Nanobody substitutions against a DUF5615 domain-containing protein

The target was a DUF5615 domain-containing protein from a Chloroflexota bacterium.

Target sequence: MAAARLLLDAHIPKAVGEGLSRLGVAAVSVADWRGGDLRAADDATLLHAAAAEALVLVTFDLRTIPVLLKEWAETGQRHAGVVLVDDRTLRSGDVGPLVRALAGLVADVSADWTDRVVFLRKADPT

Starting nanobody, numbered sequentially along the chain: QVQLVESGGGLVQAGDSLRVSCAGSGFDFEYFLMGWFRQAPGKEREFVASIILEILDFYADSVRGRFTISRDNAESMMYLQMNSLKPEDTAVYYCAAQTELYRRRGFLERADYWGQGTQVTVSS

Modelled complex:
């Protein structure tokens, strides 16, 4: 199994991607991915592009992305995984906590991320 | 400790409606995939419906259009509204909760927590 590669929502600070990289986690921001071609893309386009490149989408969008995921499930479309973040649990500016939570979530390189959807939870202290 | 407690089961006639409920405690209710399974005598437990957040609902083909799942995250409650009930809907209905928000086949087969079940009996 290959390690998960993350696509970070444009609202996620660049420092999160940099922190993940220092821990050996492959991550790219929507702001920089493909030279930024997709930073203004609607959610459906972003989800399709992430799926096509086998990227796990990390997003704070709890309005549009979940609705698209239901539609995809009902029509048999596959994706490479989605991590939903509720800003009441982890704010986009919480760089250290986000890095720790995301790194912990993807630490098991044998996990299958195909069609997986989870909420990001805070990492355990320690 | 996680607890899931079903209620609202009973005996009804074919064509009737019934609403069963599940109360959750001991976990961050809103961040779990919640769902209903059912088990008729002599059969394997089967998926009925599941819901993520308060809006992302999924149904088994046998109940689609007749059953509606909902949840109230503020009250840590989940519901199953069962309309146009048929004798083949007779089963013990189980509440389930899972941290993996897997959308469909197989994900609730691995649910982390289960309730005790509530009996629904539909007579002809």
């Amino acid at each position: 199994m290959a390690a998960a590669r993350l696509l970070l929502d444009a609202h996620i600070p660049k420092a999160v991607g940099e922190g993940l990289s220092r821990l050996g986690v492959a991550a790219v921001s929507v702001a920089d991915w493909r030279g930024g071609d997709l930073r203004a893309a609607d959610d459906a386009t972003l989800l399709h592009a992430a799926a096509a490149e086998a990227l796990v989408l990390v997003t704070f969008d709890l309005r549009t992305i979940p609705v698209l995921l239901k539609e995809w499930a009902e029509t048999g479309q596959r994706h490479a995984g989605v991590v939903l973040v509720d800003d009441r649990t982890l704010r986009s500016g919480d760089v250290g906590p986000l890095v720790r939570a995301l790194a912990g979530l993807v630490a098991d390189v044998s996990a299958d991320w195909t069609d997986r959807v989870v909420f990001l939870r805070k990492a355990d202290p320690t | 400790q996680v607890q899931l407690v079903e209620s609202g089961g009973g005996l009804v006639q074919a064509g009737d409606s019934l609403r069963v409920s599940c109360a959750g405690s001991g976990f961050d209710f809103e961040y779990f995939l919640m769902g209903w399974f059912r088990q008729a005598p002599g059969k394997e437990r089967e998926f009925v419906a599941s819901i993520i957040l308060e809006i992302l609902d999924f149904y088994a083909d046998s109940v689609r259009g007749r059953f509606t799942i909902s949840r109230d995250n503020a009250e840590s409650m989940m519901y199953l509204q069962m309309n146009s009930l048929k004798p083949e809907d007779t089963a013990v209905y189980y509440c389930a909760a899972q941290t993996e928000l897997y959308r469909r086949r197989g994900f609730l087969e691995r649910a982390d927590y289960w309730g005790q079940g509530t009996q629904v009996t539909v007579s002809s």

All structures and outcomes here were computed, and none has been tested experimentally.

The first candidate was Y31N/I55L/L101S. In the nanobody, Y31 (CDR1) hydrogen-bonded to target D86 and T89 and lay against F119, while I55 (CDR2) grazed target V67 and K70. L101 (CDR3) made a backbone hydrogen bond with target V117 and covered the V117–F119 strand. The modelled interface deteriorated, leaving no reliable placement for the nanobody. Small polar residues at 31 and 101 may have given up too much nonpolar contact.

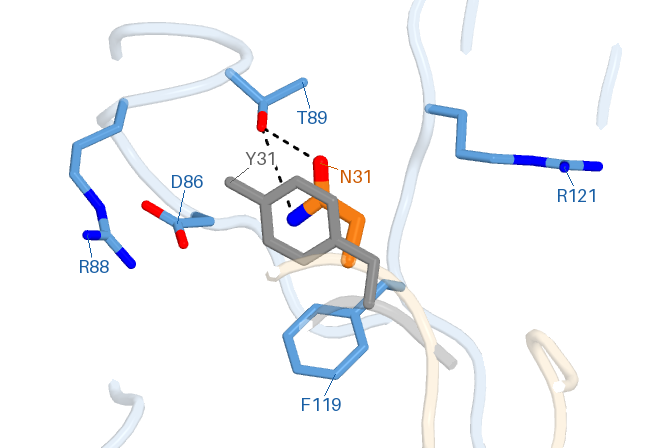
Y31N near target D86, T89 and F119, with the old side chain gray, the new one orange and target residues blue. Each close-up shows one of several predicted models, with close polar atoms joined by dashes; only those that persist from model to model count as bonds in the text.

Y31S/L53M/L56G changed Y31 along with two CDR2 leucines: L53 rested on target P66 and F119, and L56 on P66 and K70. Again the modelled interface deteriorated, with no dependable pose. Losing a ring and a leucine side chain probably cost packing, though no single substitution could be blamed.

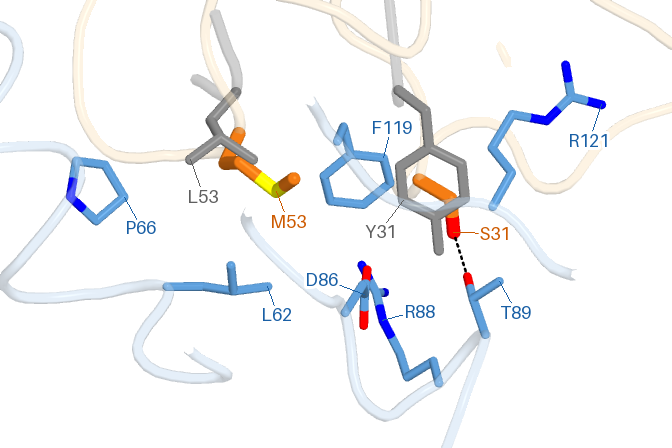
Y31S and L53M near target P66, D86 and F119.

L101P altered only the leucine that paired with the backbone of target V117. The modelled interface deteriorated and the docking became uncertain. Proline has no amide hydrogen and restricts the backbone, so it likely suited pairing with a strand poorly.

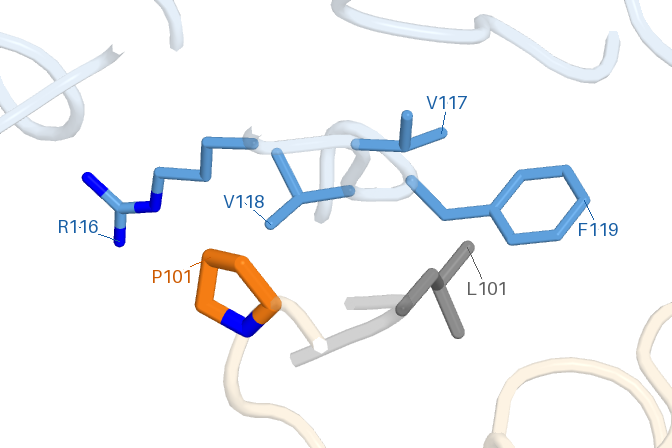
L101P laid onto the earlier pose, beside target R116 to F119.

T99R replaced a CDR3 threonine that only brushed target V118. The modelled interface improved, making this the working design. R99 hydrogen-bonded to the backbone of target F119 and lay along R121, and nanobody Y102 gained contact with target K70. The added reach apparently outweighed bringing two positive charges together.

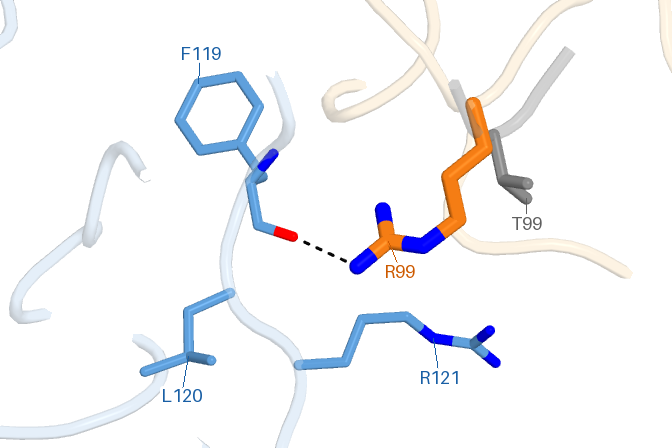
T99R beside target F119, L120 and R121.

L101Q put an amide in place of the leucine covering target V117, V118 and F119. The modelled interface deteriorated, and no convincing complex emerged. Glutamine can still make backbone hydrogen bonds, which suggested that this hydrophobic patch also needed a nonpolar side chain.

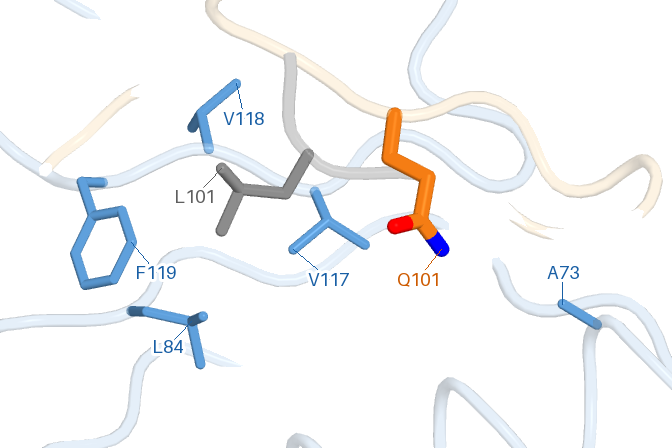
L101Q near target V117, V118 and F119.

Next came L56D/Y102M/R103K. Nanobody L56 sat on the target helix at P66, V67 and K70, Y102 touched L69, K70 and V117, and R103 hydrogen-bonded to the backbone of D112 and T114. With these changes the modelled interface deteriorated. D56 formed a salt bridge with K70 but lost the leucine's packing, M102 let go of K70, and K103 held only D112. The new charge pair seemingly could not repay those losses.

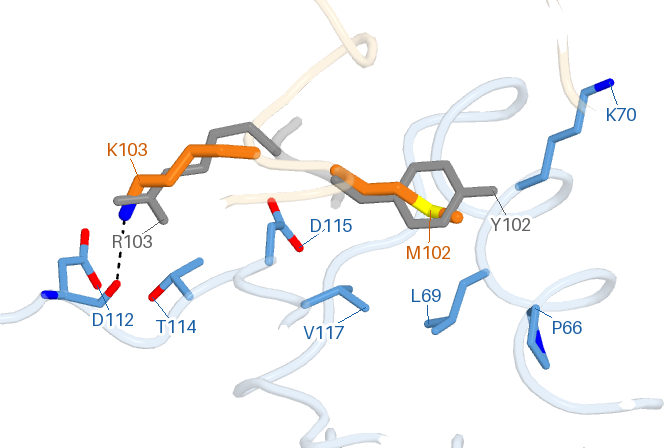
Y102M and R103K near target L69, K70, D112, T114 and V117.

F58Q removed a CDR2 ring that leaned on target K70 and E74. The modelled interface was essentially unchanged, so the working design kept F58. Q58 only skimmed E74, implying that the ring had contributed little.

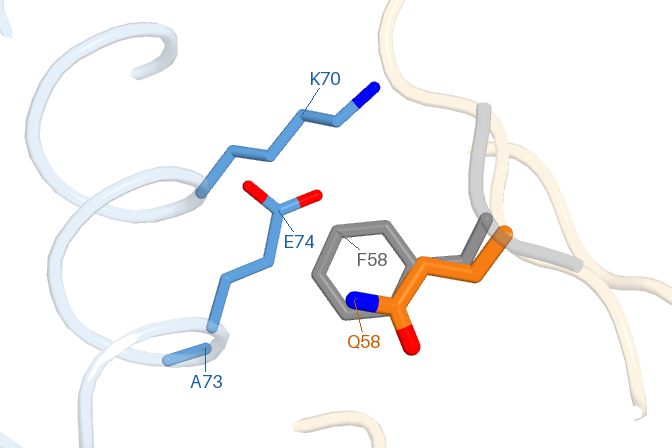
F58Q beside target K70, A73 and E74.

Y31D/F58I/R99P changed that same ring, the tyrosine bonded to target D86 and T89, and the arginine bonded to the target F119 backbone. The modelled interface deteriorated sharply, and the pose could not be trusted. Aspartate may have been repelled by target D86, and proline may have distorted CDR3, but the effects were not separated.

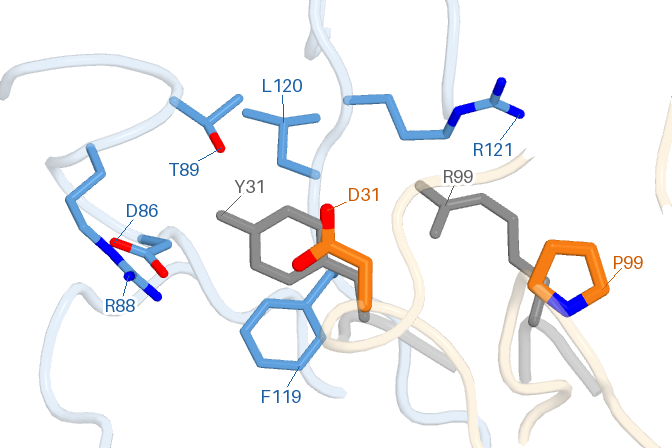
Y31D and R99P laid onto the earlier pose, near target D86, F119 and R121.

In L56R/R104Q, the original leucine lay on target P66, V67 and K70, and the CDR3 arginine formed a salt bridge with target D115 while sitting near R78. A large deterioration of the modelled interface followed, with no credible docking. A positive charge beside target K70 was a plausible cause, although the salt bridge was removed too.

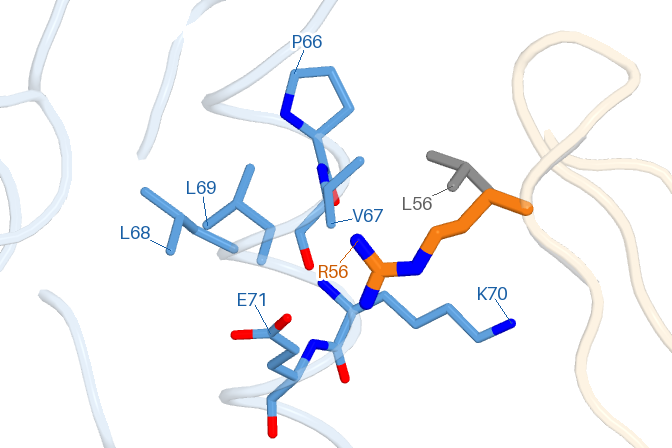
L56R laid onto the earlier pose, along target P66 to E71.

Y31H exchanged the tyrosine touching target D86, T89 and F119 for a smaller ring. The modelled interface improved, and H31 was carried forward. It kept the D86 hydrogen bond and the packing with D86 and F119, but lost the T89 bond. Nanobody D28 also lost its salt bridge with target R121, and F58 and Y102 each lost some helix contact. The contacts did not explain the gain, though a ring able to hydrogen-bond seemed to suit this site.

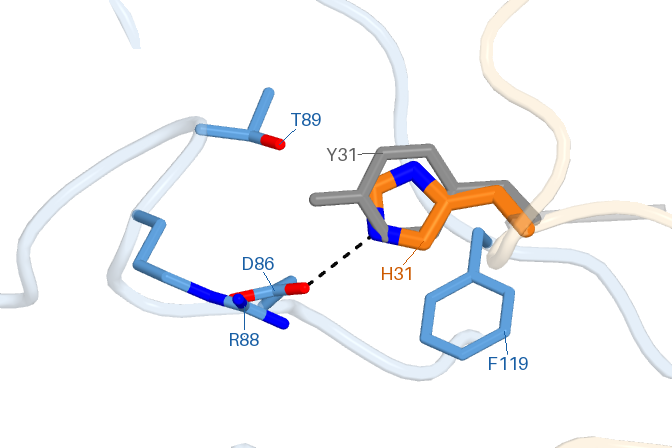
Y31H near target D86, R88, T89 and F119.

L101Y/Y102K altered neighbouring CDR3 residues, the leucine against target V117 and F119 and the tyrosine against L69 and V117. The modelled interface deteriorated severely, without a well-defined pose. Tyrosine may have been too bulky at 101, or lysine unwelcome on a nonpolar patch near target K70.

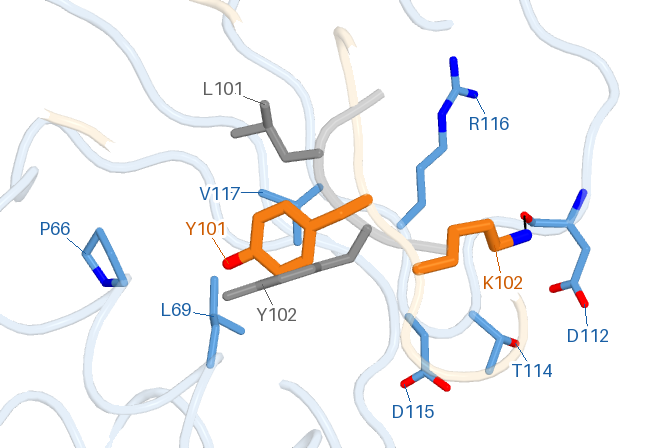
L101Y and Y102K near target L69, R116 and V117.

Before F58E/R104K/R105I, nanobody F58 touched target K70, R104 formed a salt bridge with target D112, and R105 had no lasting contact. The modelled interface stayed about level, and the substitutions were not kept. E58 sat near the similarly charged target E74, while K104 and I105 held nothing steadily. Nanobody D57 lost its bonds to target K70, but Y102 gained contacts with P66 and K70, perhaps in compensation.

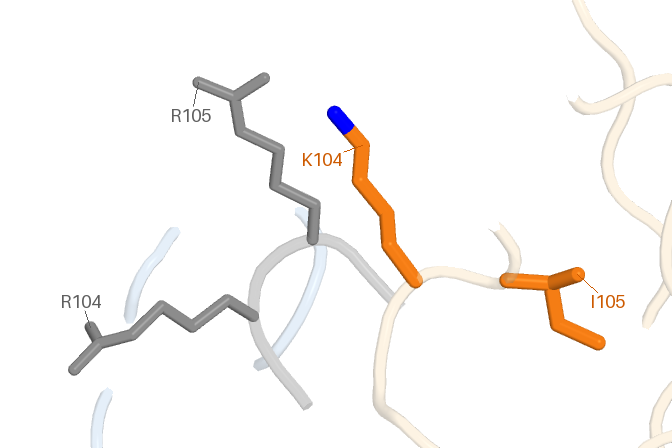
R104K and R105I, with the old nanobody laid onto the new pose and no target residue close enough to draw.

L53I/L56F/F58G changed three CDR2 residues facing the target helix: L53 on P66 and nearby F119, L56 on P66, V67 and K70, and F58 on K70. The modelled interface deteriorated. F56 preserved the leucine's contacts, but I53 lost F119 and G58 touched nothing consistently. Thinner packing or a more flexible loop could have been responsible.

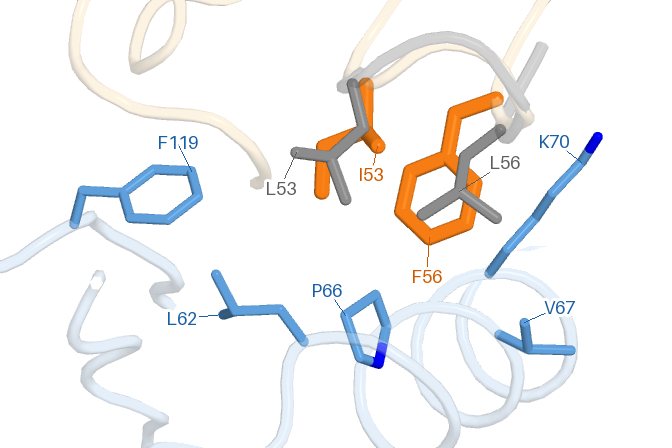
L53I and L56F near target P66, V67, K70 and F119.

I52M/I55F replaced two CDR2 isoleucines, neither of which had a persistent target contact at this stage. This time the modelled interface improved, and both entered the working design. M52 reached target P66, F55 lightly touched L62, R63 and V67, and nanobody Y102 regained target K70. Longer hydrophobic side chains probably filled space beside the helix, with the credit belonging to the pair.

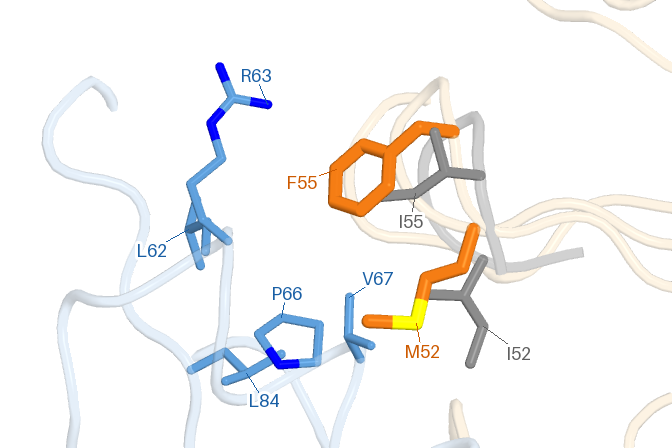
I52M and I55F near target L62, R63, P66 and V67.

L53I/L101M/R105S involved the leucine on target P66 and F119, the leucine on V117 and F119, and an arginine with no regular partner. The modelled interface improved, so all three were retained. The nanobody shifted, with I53 meeting target L62 and P66, and M101 keeping its backbone bond and packing with V117. S105 stayed free. Nanobody M52 took up target F119, F55 settled on V67, and L56 moved from V67 to L69, while Y102 left the helix. Flexible, nonpolar methionine plausibly preserved what leucine had supplied at 101, but no substitution could be credited alone.

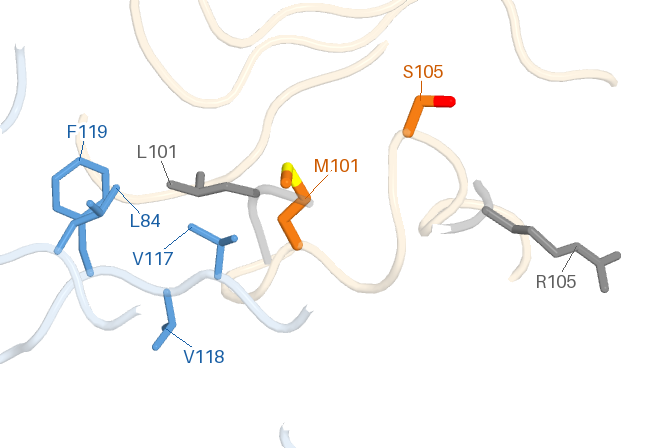
L101M and R105S, with target L84, V117, V118 and F119.

R99S shortened an arginine that still lay along target R121 but no longer bonded to the F119 backbone. Little changed in the modelled interface, and R99 stayed. S99 just reached target V118, while nanobody I53 and F58 picked up target F119 and E74, respectively. The arginine seemed to matter less in the shifted pose.

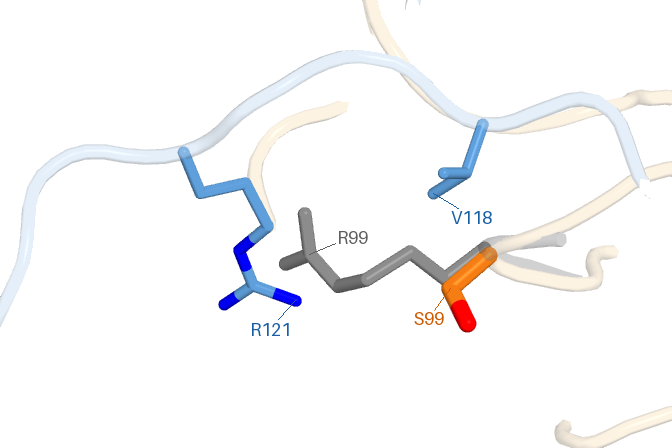
R99S near target V118 and R121.

L56Y/Y102N changed the leucine on target L69 and K70 and the tyrosine now resting on target R116. The modelled interface deteriorated markedly. Y56 spread across target P66, L69, K70 and V117, N102 made only glancing contact with T114 and D115, and nanobody M101 lost its packing with V117. The larger ring at 56 may have crowded M101 away from the strand, although losing Y102 could also have mattered.

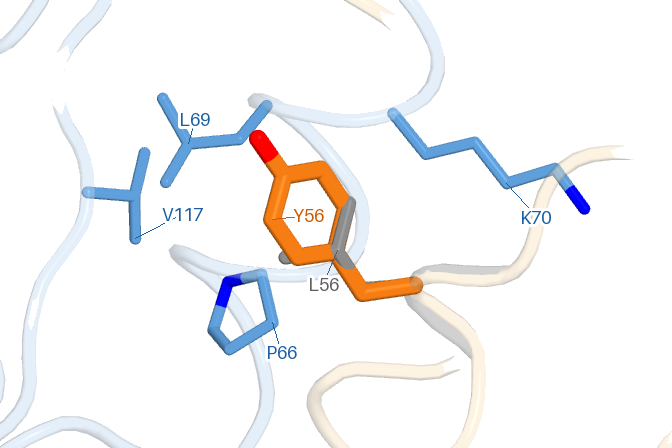
L56Y among target P66, L69, K70 and V117.

R104K swapped an arginine that by now only grazed target A73. The modelled interface held steady, and the working design was left alone. K104 made the same faint contact, consistent with a peripheral position.

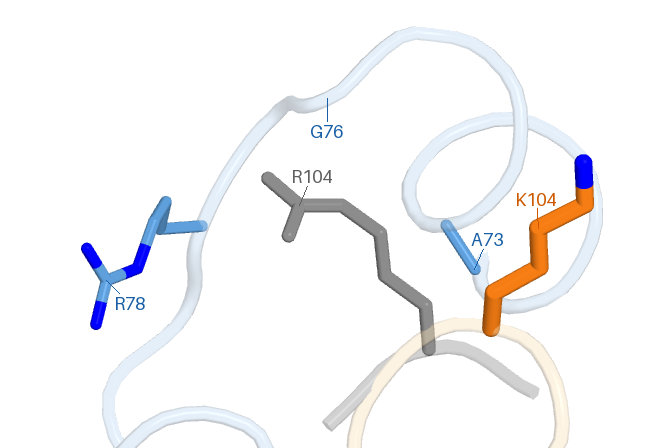
R104K near target A73, G76 and R78.

The best design overall carried Y31H/I52M/L53I/I55F/T99R/L101M/R105S. Its modelled interface was confidently predicted and greatly improved over the start.

Final nanobody: QVQLVESGGGLVQAGDSLRVSCAGSGFDFEHFLMGWFRQAPGKEREFVASIMIEFLDFYADSVRGRFTISRDNAESMMYLQMNSLKPEDTAVYYCAAQREMYRRSGFLERADYWGQGTQVTVSS

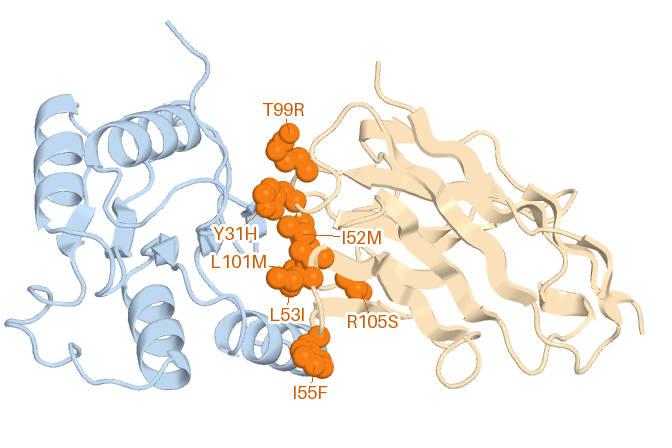
The final complex, with the target pale blue, the nanobody pale orange and the substituted side chains as orange spheres.

For this target, the predictions favor a binder that pairs with the strand at V117 and covers the neighbouring helix with hydrophobic side chains. Nanobody position 101 needs an intact backbone hydrogen bond and leucine or methionine. Proline and glutamine each hurt alone, and serine and tyrosine appeared in losing combinations. In CDR2, M52, I53, F55 and L56 cover target L62, P66, V67, L69, K70, V118 and F119. Leucine looks safest at 56, since every candidate with glycine, a charge or a ring there lost, always alongside other changes.

At nanobody position 31, the predictions favor histidine, which bonds to target D86 and contacts F119, while small polar residues appeared only in losing candidates. Acidic E30, D57 and E100 complement target R88, K70 and R116, though they were never varied. Y102 is probably worth keeping. Positions 58, 99 and 104 tolerated some substitutions, making them less likely to carry the interface. Above all, the predictions argue against giving up hydrophobic packing or strand pairing for polar side chains.